# Redesigning a Three-Helix Minibinder Against a DUF2384 Domain

The target is a DUF2384 domain-containing protein.

Target sequence: MKPDLANQTSEDRRLVTDVVYQASRALGLTNQELADVLGLSRRSVERMKGGRFQLDPAKKEWELALYIIRLFRSLDAICAGDEEVVRQWMRNPNDDLADAPKARIRSIEGLISTLQYVDSSRAVA

Starting binder, 66 residues: MSLKEELEEAMRKLREVVEMLKAQGAPEEVLRKLRNHLDEIDEDRPTRRAVLLVLYYIVEYRVIRQ

Co-folded model of the target and the binder:
Amino acid sequence: MKPDLANQTSEDRRLVTDVVYQASRALGLTNQELADVLGLSRRSVERMKGGRFQLDPAKKEWELALYIIRLFRSLDAICAGDEEVVRQWMRNPNDDLADAPKARIRSIEGLISTLQYVDSSRAVA
Amino acid sequence: MSLKEELEEAMRKLREVVEMLKAQGAPEEVLRKLRNHLDEIDEDRPTRRAVLLVLYYIVEYRVIRQ
């Protein structure tokens, strides 16, 4: 059976939007910080929770959201599922990143570098 | 709405998503893994992290690995 592409796309938009919003909470990002990372207004991020805004797969916000989602998953694995350790890691200065991770990820280069850093730590471990 | 009620609603929605994936032809291995995770969560009281991880696995199969 082939999925209905219109229904699949609509469901995927809802899922990714919900996941990135929830991941941002787990990472300890404010709505403004998530908005800065995604290149969105704070209002758009505020509307994600209620379903009144969904990410557009054709825009950069989509790819940025996927990077954030992957960052959460990789960091959660390293932190053994300890939510407070995840949030502390995000806010504390990290010599290898030259800044706190939550500040570092506000640029595309910093987000990718942070994800690569966390991913490399999983591979060595 | 309380955190408990919010998480119970999220669990119901997640089970609906898993059934939708079945109807769309998702591999039985993926479905079994997702259902096992959901069953474990129900036995240990839902948490935000547990719900988020199931959501992540669904997105991984539908979007990230595509």

Structures and outcomes alike were computed by a structure prediction model, not measured, and may not reflect real binding.

## Round 1: Q24I and L53A

With Q24I and L53A both made, recognition of the target was predicted to deteriorate sharply, so the starting design stayed as the incumbent, the best design so far. Binder Q24, on helix 1, had no lasting contact with the target. Binder L53, on helix 3, made only light contact with target F72, R73 and D76. The variant could not be placed reliably, so its new contacts are unknown. Alanine is much smaller than leucine, and that lost bulk may have mattered, though the two mutations were not separated.

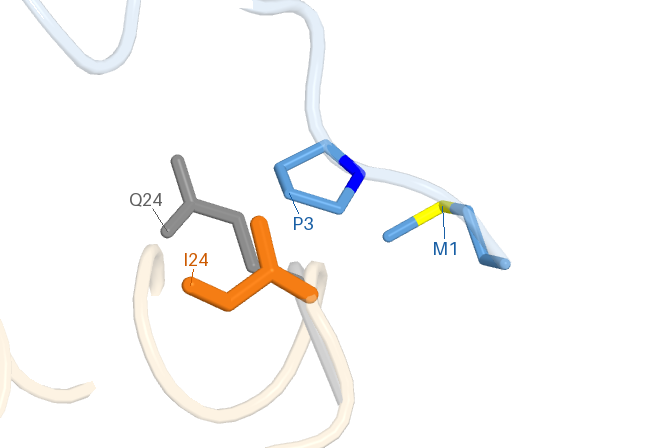
Close-up of Q24I, with the variant laid onto the earlier design's pose: old side chain gray, new one orange, target residues M1 and P3 blue. Only one of the repeated predictions is pictured each time, with dashes for its possible hydrogen bonds; the text counts only contacts that most of the models share.

## Round 2: E8R and A50S

Binding was evaluated for E8R together with A50S, and the pair was predicted to help. Both mutations were carried forward into a new incumbent. Binder residue 8 is on helix 1 and residue 50 on helix 3, and neither had a lasting target contact before or after the change. E8R swapped a negative charge for a positive one, while A50S added a small polar group. The contacts do not explain the gain, nor do they show which mutation earned it.

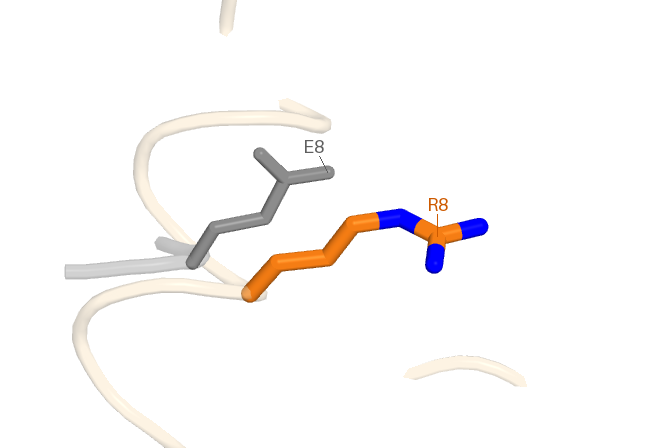
Close-up of E8R, where no target residue is close enough to be drawn.

## Round 3: V59L and V63Y

Together, V59L and V63Y seemed to diminish the predicted affinity, and by a large margin; the incumbent stood. Both positions are on helix 3. Binder V59 had rested against target L15 and V19, and V63 against target D12, V16, W62 and L66, a mostly greasy surface. No trustworthy placement came back for the variant. Tyrosine is far larger than valine and carries a polar hydroxyl, so it may have been too big for the space V63 had filled.

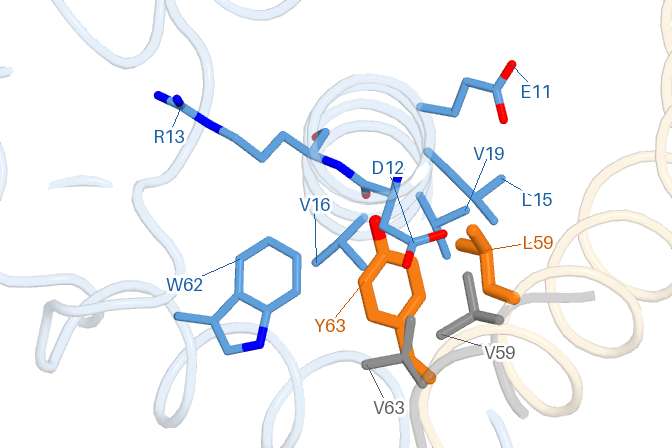
Close-up of V63Y and V59L, with the variant laid onto the earlier design's pose, near target residues E11, D12, R13, L15, V16, V19 and W62.

## Round 4: R49V, L53Q and L55I

The predicted binding call for R49V, L53Q and L55I against the target was a large loss, and none was kept. All three sit on helix 3. In the incumbent, binder R49 formed a salt bridge with target D76 and also lay against G81 and E83. Binder L53 touched target F72, and L55 touched target V19. The model gave no dependable pose for the variant. Valine has no charge to offer D76, which probably contributed, but the three changes cannot be told apart.

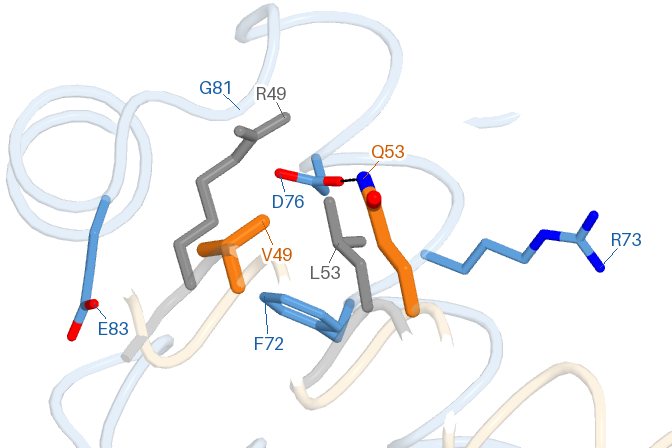
Close-up of R49V and L53Q with target residues F72, R73, D76, G81 and E83.

## Round 5: Q24M, Y57H and I64W

The trio Q24M, Y57H and I64W was predicted to weaken binding to the target greatly, leaving the incumbent in place. On helix 1, M24 gained contact with target P3 and Q8. On helix 3, H57 lost the hydrogen bond that Y57 had made to target R73, and W64 reached target L66 as well as R70, where I64 had met only R70. Nearby, binder V63 lost V16 and W62, and L53 lost F72. Tryptophan's bulk may have disturbed these neighbors, so the new contacts came at a price.

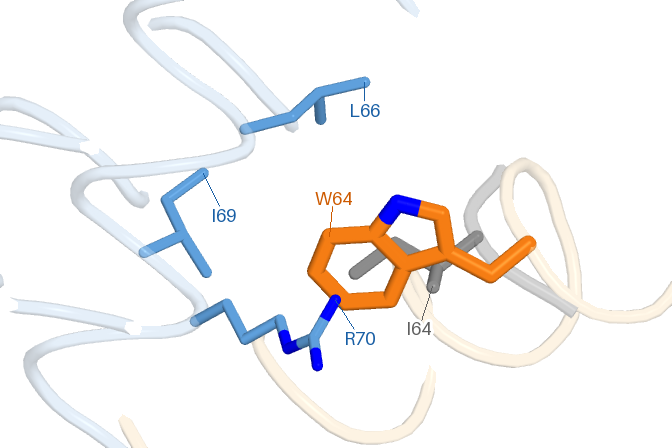
Close-up of I64W with target residues L66, I69 and R70.

## Round 6: R49N and V63Y

If R49N and V63Y were made, recognition of the target was expected to deteriorate heavily, and the incumbent was unchanged. Binder R49 still held its salt bridge to target D76, and binder V63 still lay against target D12, V16, W62 and L66. The variant had no reliable pose to compare. Asparagine is polar but neutral, so it could not replace arginine's charge opposite D76. V63Y had also been part of the losing pair in round 3, yet neither round tested it alone.

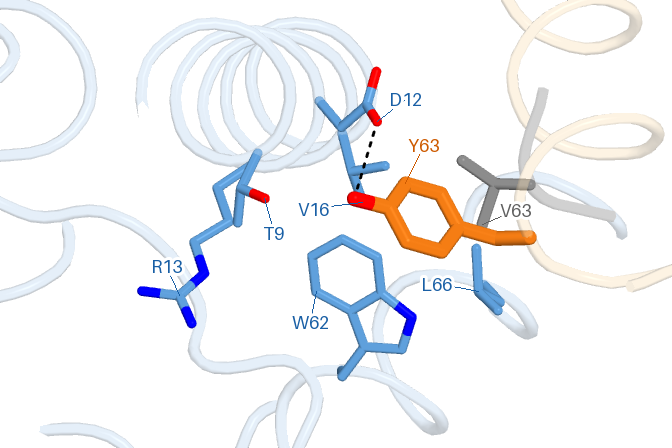
Close-up of V63Y with target residues T9, D12, R13, V16, W62 and L66.

## Round 7: L53R and L55W

Binding was evaluated for L53R with L55W, which were predicted to hurt it badly, so neither was adopted. On helix 3, W55 touched target D18, V19 and Q22, more than the V19 that L55 had reached. Elsewhere, binder E6 and K13 formed new salt bridges with target K49 and D18, and binder R48 gained a hydrogen bond to target Q22. R53, however, gave up the contact L53 had made with target F72 and only grazed D76. Putting a charge where a greasy side chain had met F72 was a likely cost. The round shows that a longer list of contacts need not mean a better prediction.

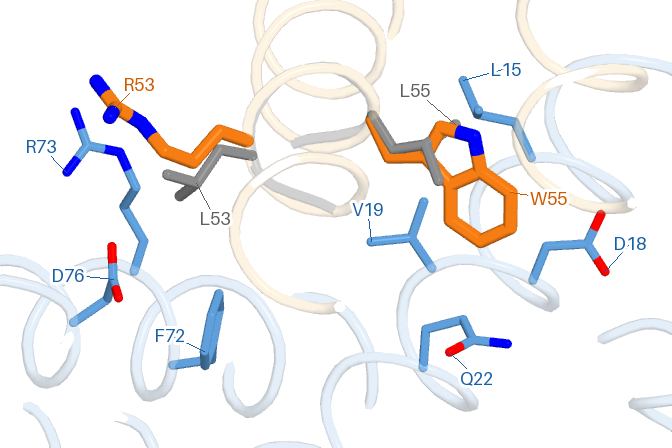
Close-up of L55W and L53R with target residues L15, D18, V19, Q22, F72, R73 and D76.

## Round 8: Y57F, I58L and I64V

As a set, Y57F, I58L and I64V seemed to enhance the predicted affinity, and all three were carried forward into a new incumbent. On helix 3, F57 lost the hydrogen bond to target R73 and kept only a slight touch there. L58 stayed against target L15, as I58 had. V64 moved from target R70 to L66, while binder V63 lost W62 and L66. On paper the interface shrank, so the contacts do not account for the gain, and the three mutations could not yet be separated.

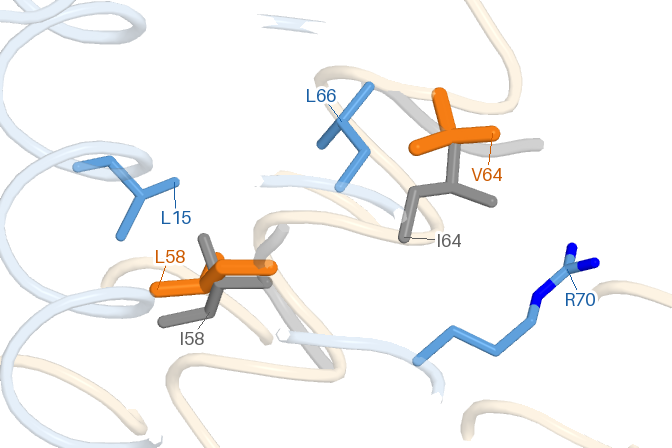
Close-up of I64V and I58L with target residues L15, L66 and R70.

## Round 9: R48M, F57M and V63A

The predicted binding call for R48M, F57M and V63A was a large loss, and the incumbent stayed. All three are on helix 3. Binder R48 had brushed target Q22, F57 had brushed target R73, and V63 had rested on target D12 and V16. No convincing placement emerged for the variant. Alanine is smaller than valine and may have left V63's place underfilled, but the two methionines could equally have done the harm.

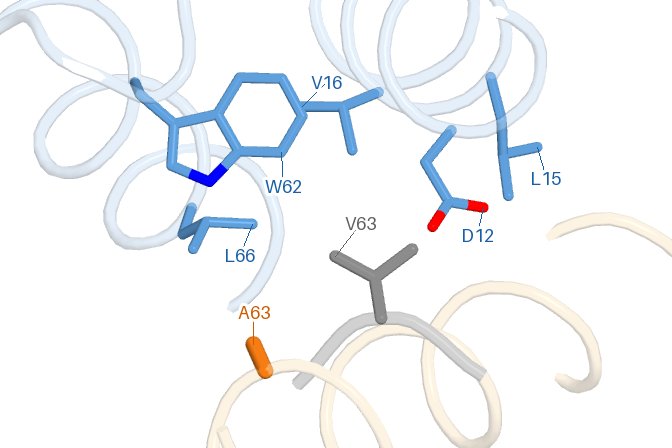
Close-up of V63A, with the variant laid onto the earlier design's pose, near target residues D12, L15, V16, W62 and L66.

## Round 10: R49M and L55Y

R49M plus L55Y was predicted to weaken binding to the target by a wide margin, so the incumbent held. M49 touched target F72, D76, G81 and E83, a longer list than R49 had, but the salt bridge to D76 was gone. Y55 kept target V19 and lost L15. The likeliest cost was the missing charge at position 49: methionine is long enough to reach the same area but cannot pair with an acidic residue.

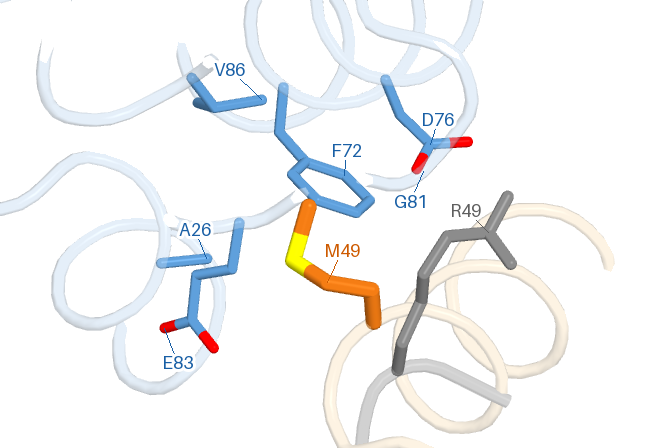
Close-up of R49M with target residues A26, F72, D76, G81, E83 and V86.

## Round 11: Y56V, L58F and R62N

With Y56V, L58F and R62N in place, recognition of the target was predicted to deteriorate, plainly though less severely than in round 10. The incumbent remained. On helix 3, V56 still met target I69 and R73 and added F72, and F58 still met target L15. Binder E60 even gained a salt bridge with target R73. R62 had formed salt bridges with target E11 and D12, while N62 only skimmed D12. Losing that positive charge is a reasonable explanation, though not an isolated one.

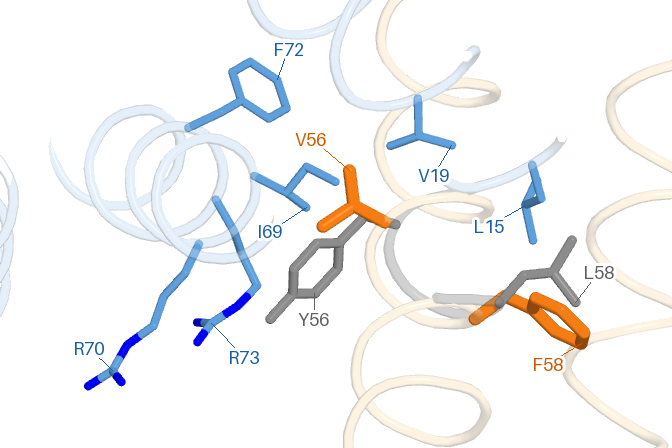
Close-up of Y56V and L58F with target residues L15, V19, I69, R70, F72 and R73.

## Round 12: L55Y, R62Y and V63I

Binding was evaluated for L55Y, R62Y and V63I, which together were predicted to hurt it severely; none was kept. Y55 held on to target L15 and V19, and I63 kept D12 and V16 while adding L15. Y62 formed a hydrogen bond to target Q8 but gave up R62's salt bridges with E11 and D12. Tyrosine is neutral, so it probably could not make up for arginine beside two acidic residues.

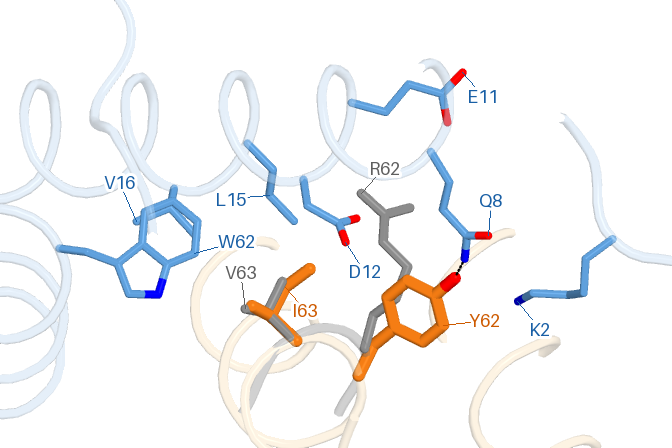
Close-up of V63I and R62Y with target residues K2, Q8, E11, D12, L15, V16 and W62.

## Round 13: R49M, L52F and Y56V

R49M, L52F and Y56V seemed, as a group, to diminish the predicted affinity strongly, and the incumbent carried on. F52 touched target V19, Q22, A23 and F72, where L52 had met only Q22 and F72. V56 exchanged target I69 for F72 and kept R73. M49 kept only E83, losing D76 and G81. As in round 10, the lost charge pair with D76 is a plausible cause, and the extra contacts of F52 did not rescue the design.

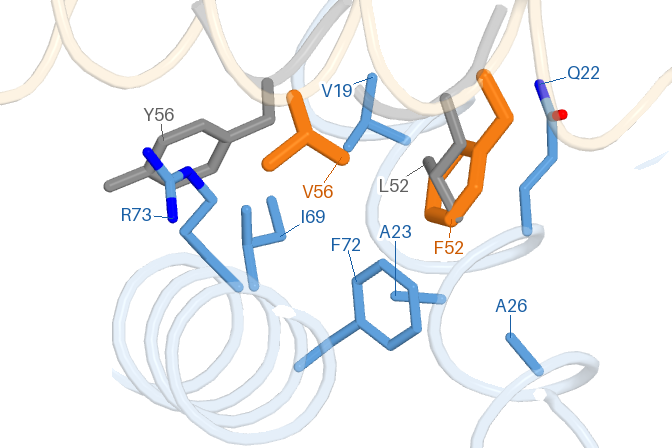
Close-up of L52F and Y56V with target residues V19, Q22, A23, A26, I69, F72 and R73.

## Round 14: L52F and V63I

The predicted binding call for L52F with V63I was a large loss, so the incumbent was retained. This time F52 met target Q22 but lost F72. I63 kept target D12 and V16 and added W62. Binder R49 no longer rested on D76, and L53 lost R73. Phenylalanine is bulkier and more rigid than leucine, and may have suited position 52 less well.

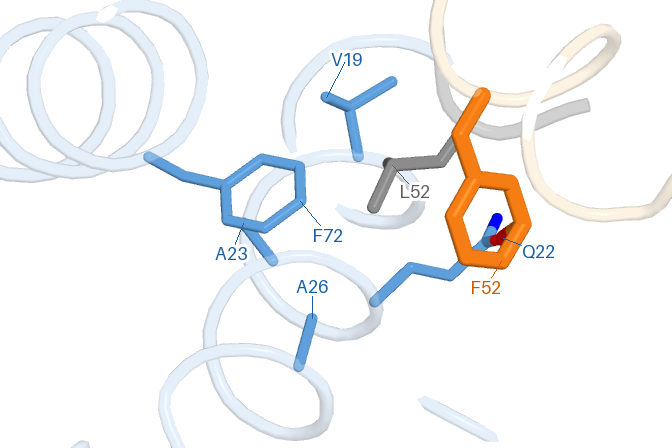
Close-up of L52F with target residues V19, Q22, A23, A26 and F72.

## Round 15: K13W, L52R and F57E

The combination of K13W, L52R and F57E was predicted to weaken binding to the target drastically, and the incumbent stood. Binder K13, on helix 1, had formed a salt bridge with target E11. On helix 3, L52 had lain against target Q22 and F72, and F57 had lightly met R73. The variant's pose was too uncertain to read. Arginine at 52 would set a charge against the greasy ring of F72, a probable penalty, but each of the three mutations changed the chemistry considerably.

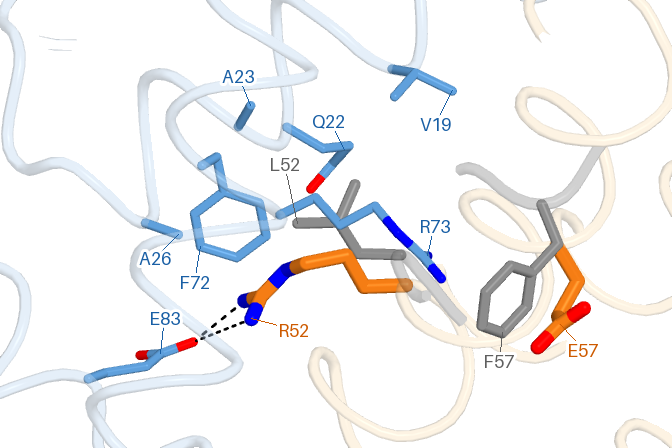
Close-up of L52R and F57E with target residues V19, Q22, A23, A26, F72, R73 and E83.

## Round 16: K13M, L52I and V59Y

Were K13M, L52I and V59Y adopted, recognition of the target was forecast to deteriorate greatly, so the incumbent was left alone. K13M removed the charge that had paired with target E11. L52I was the mildest swap, one greasy side chain for another of the same size. V59 had sat against target L15, V16 and V19, and tyrosine there may simply have been too large. With no reliable pose, the blame cannot be assigned.

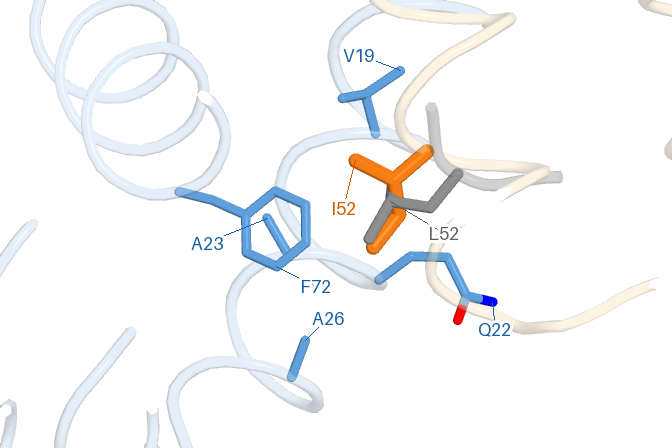
Close-up of L52I with target residues V19, Q22, A23, A26 and F72.

## Round 17: L58I, V59I and V63I

Binding was evaluated for L58I, V59I and V63I, which were predicted neither to help nor to hurt it appreciably. The incumbent was kept. I58 still met target L15, and I59 still met L15, V16 and V19. I63 kept D12 but lost V16, while binder L52 gained V19. All three swaps exchanged one branched, greasy side chain for another, which probably explains the small effect.

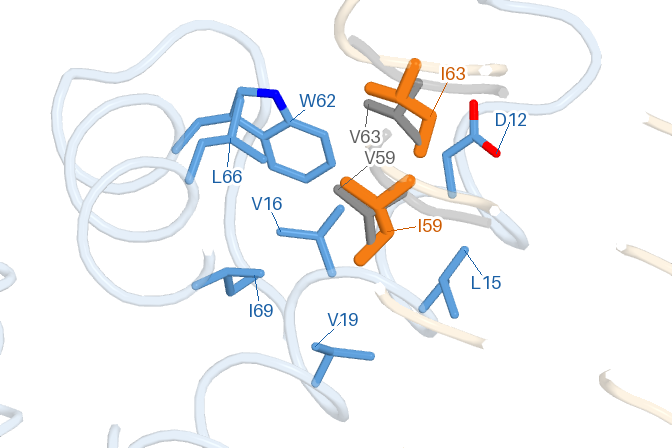
Close-up of V59I and V63I with target residues D12, L15, V16, V19, W62, L66 and I69.

## Round 18: L58I and V64I

L58I and V64I together seemed to enhance the predicted affinity, and both were carried forward into a new incumbent. They restored the starting residues at these positions. I58 stayed on target L15, and I64 returned from L66 to R70. Binder V63 regained target W62 and L66, and F57 made firmer contact with R73. Isoleucine's slightly larger side chain at 64 may have helped, though the pair was not split. The new incumbent differed from the round 2 design only by Y57F, so that comparison isolates Y57F as a predicted gain.

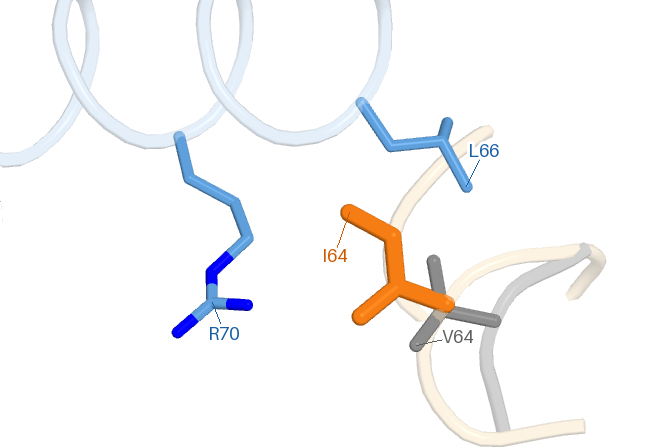
Close-up of V64I with target residues L66 and R70.

## Round 19: H37F and V54T

The predicted binding call for H37F and V54T was a large loss, and the incumbent was not replaced. Binder H37, on helix 2, had just reached target R73, and F37 did not. Position 54, on helix 3, had no lasting target contact either way. Elsewhere, binder L55 lost target L15, F57 lost R73, and R62 lost its salt bridge with E11. Those losses fit the direction of the result, but the contacts do not show how the two mutations caused them.

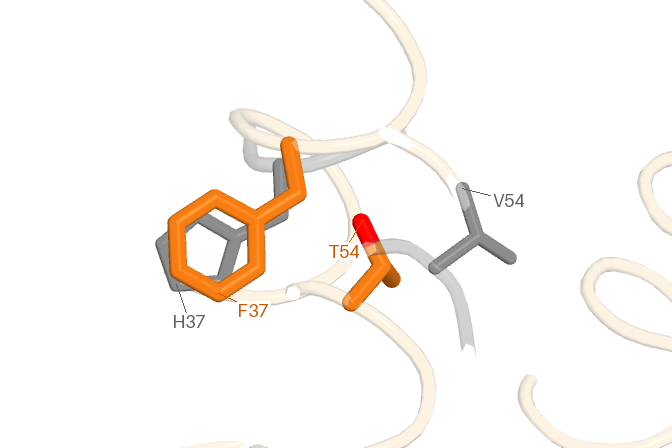
Close-up of H37F and V54T, with the old binder laid onto the new pose and no target residue close enough to be drawn.

## The best design

The best design overall was the round 18 incumbent, which carried E8R, A50S and Y57F relative to the start and was predicted to bind far better than it.

Final binder: MSLKEELREAMRKLREVVEMLKAQGAPEEVLRKLRNHLDEIDEDRPTRRSVLLVLYFIVEYRVIRQ

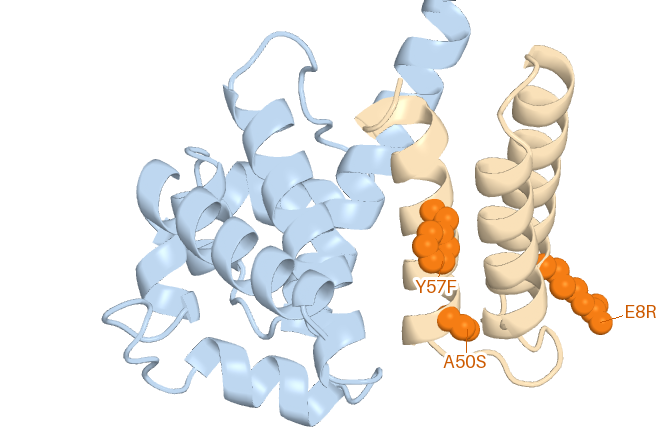
The whole final complex, with the target pale blue, the binder pale orange, and the side chains that differ from the start shown as orange spheres.

## What this target wants from a binder

The predictions favored a third helix with a greasy face flanked by positive charges. Most mutations were tested in groups, so these lessons are tendencies rather than proofs.

Two arginines stood out. R49 paired with target D76, and every set that replaced it, with valine, asparagine or methionine, was predicted to be far worse. R62 paired with target E11 and D12, and the sets with asparagine or tyrosine there also lost. The predictions favor keeping a positive charge at both. K13, which paired with E11 in some of the models, deserves similar caution.

Between them, leucine was the safest choice at 52, 53 and 55, facing target residues such as L15, V19, Q22 and F72. Every set that changed one of these leucines lost heavily, even when the replacement was as mild as isoleucine. Positions 59 and 63, near L15, V16, V19, W62 and L66, favored compact branched side chains. Isoleucine was tolerated at both in one set, while sets with tyrosine at either, or alanine at 63, fared badly. Position 58 accepted leucine or isoleucine against L15. Position 64 favored isoleucine or valine, and the set with tryptophan there lost.

Position 57, beside target R73, favored phenylalanine over tyrosine, even at the cost of a hydrogen bond, while sets with histidine, methionine or glutamate lost. Y56, near I69 and R73, is best kept, since both sets with valine there declined.

What to avoid, then, is neutralizing the arginines, placing charge among the leucines, and forcing large rings into the valine positions. Two cautions remain. More contacts did not reliably mean a better prediction, and residues away from the target still counted: E8R with A50S was predicted to help without touching it.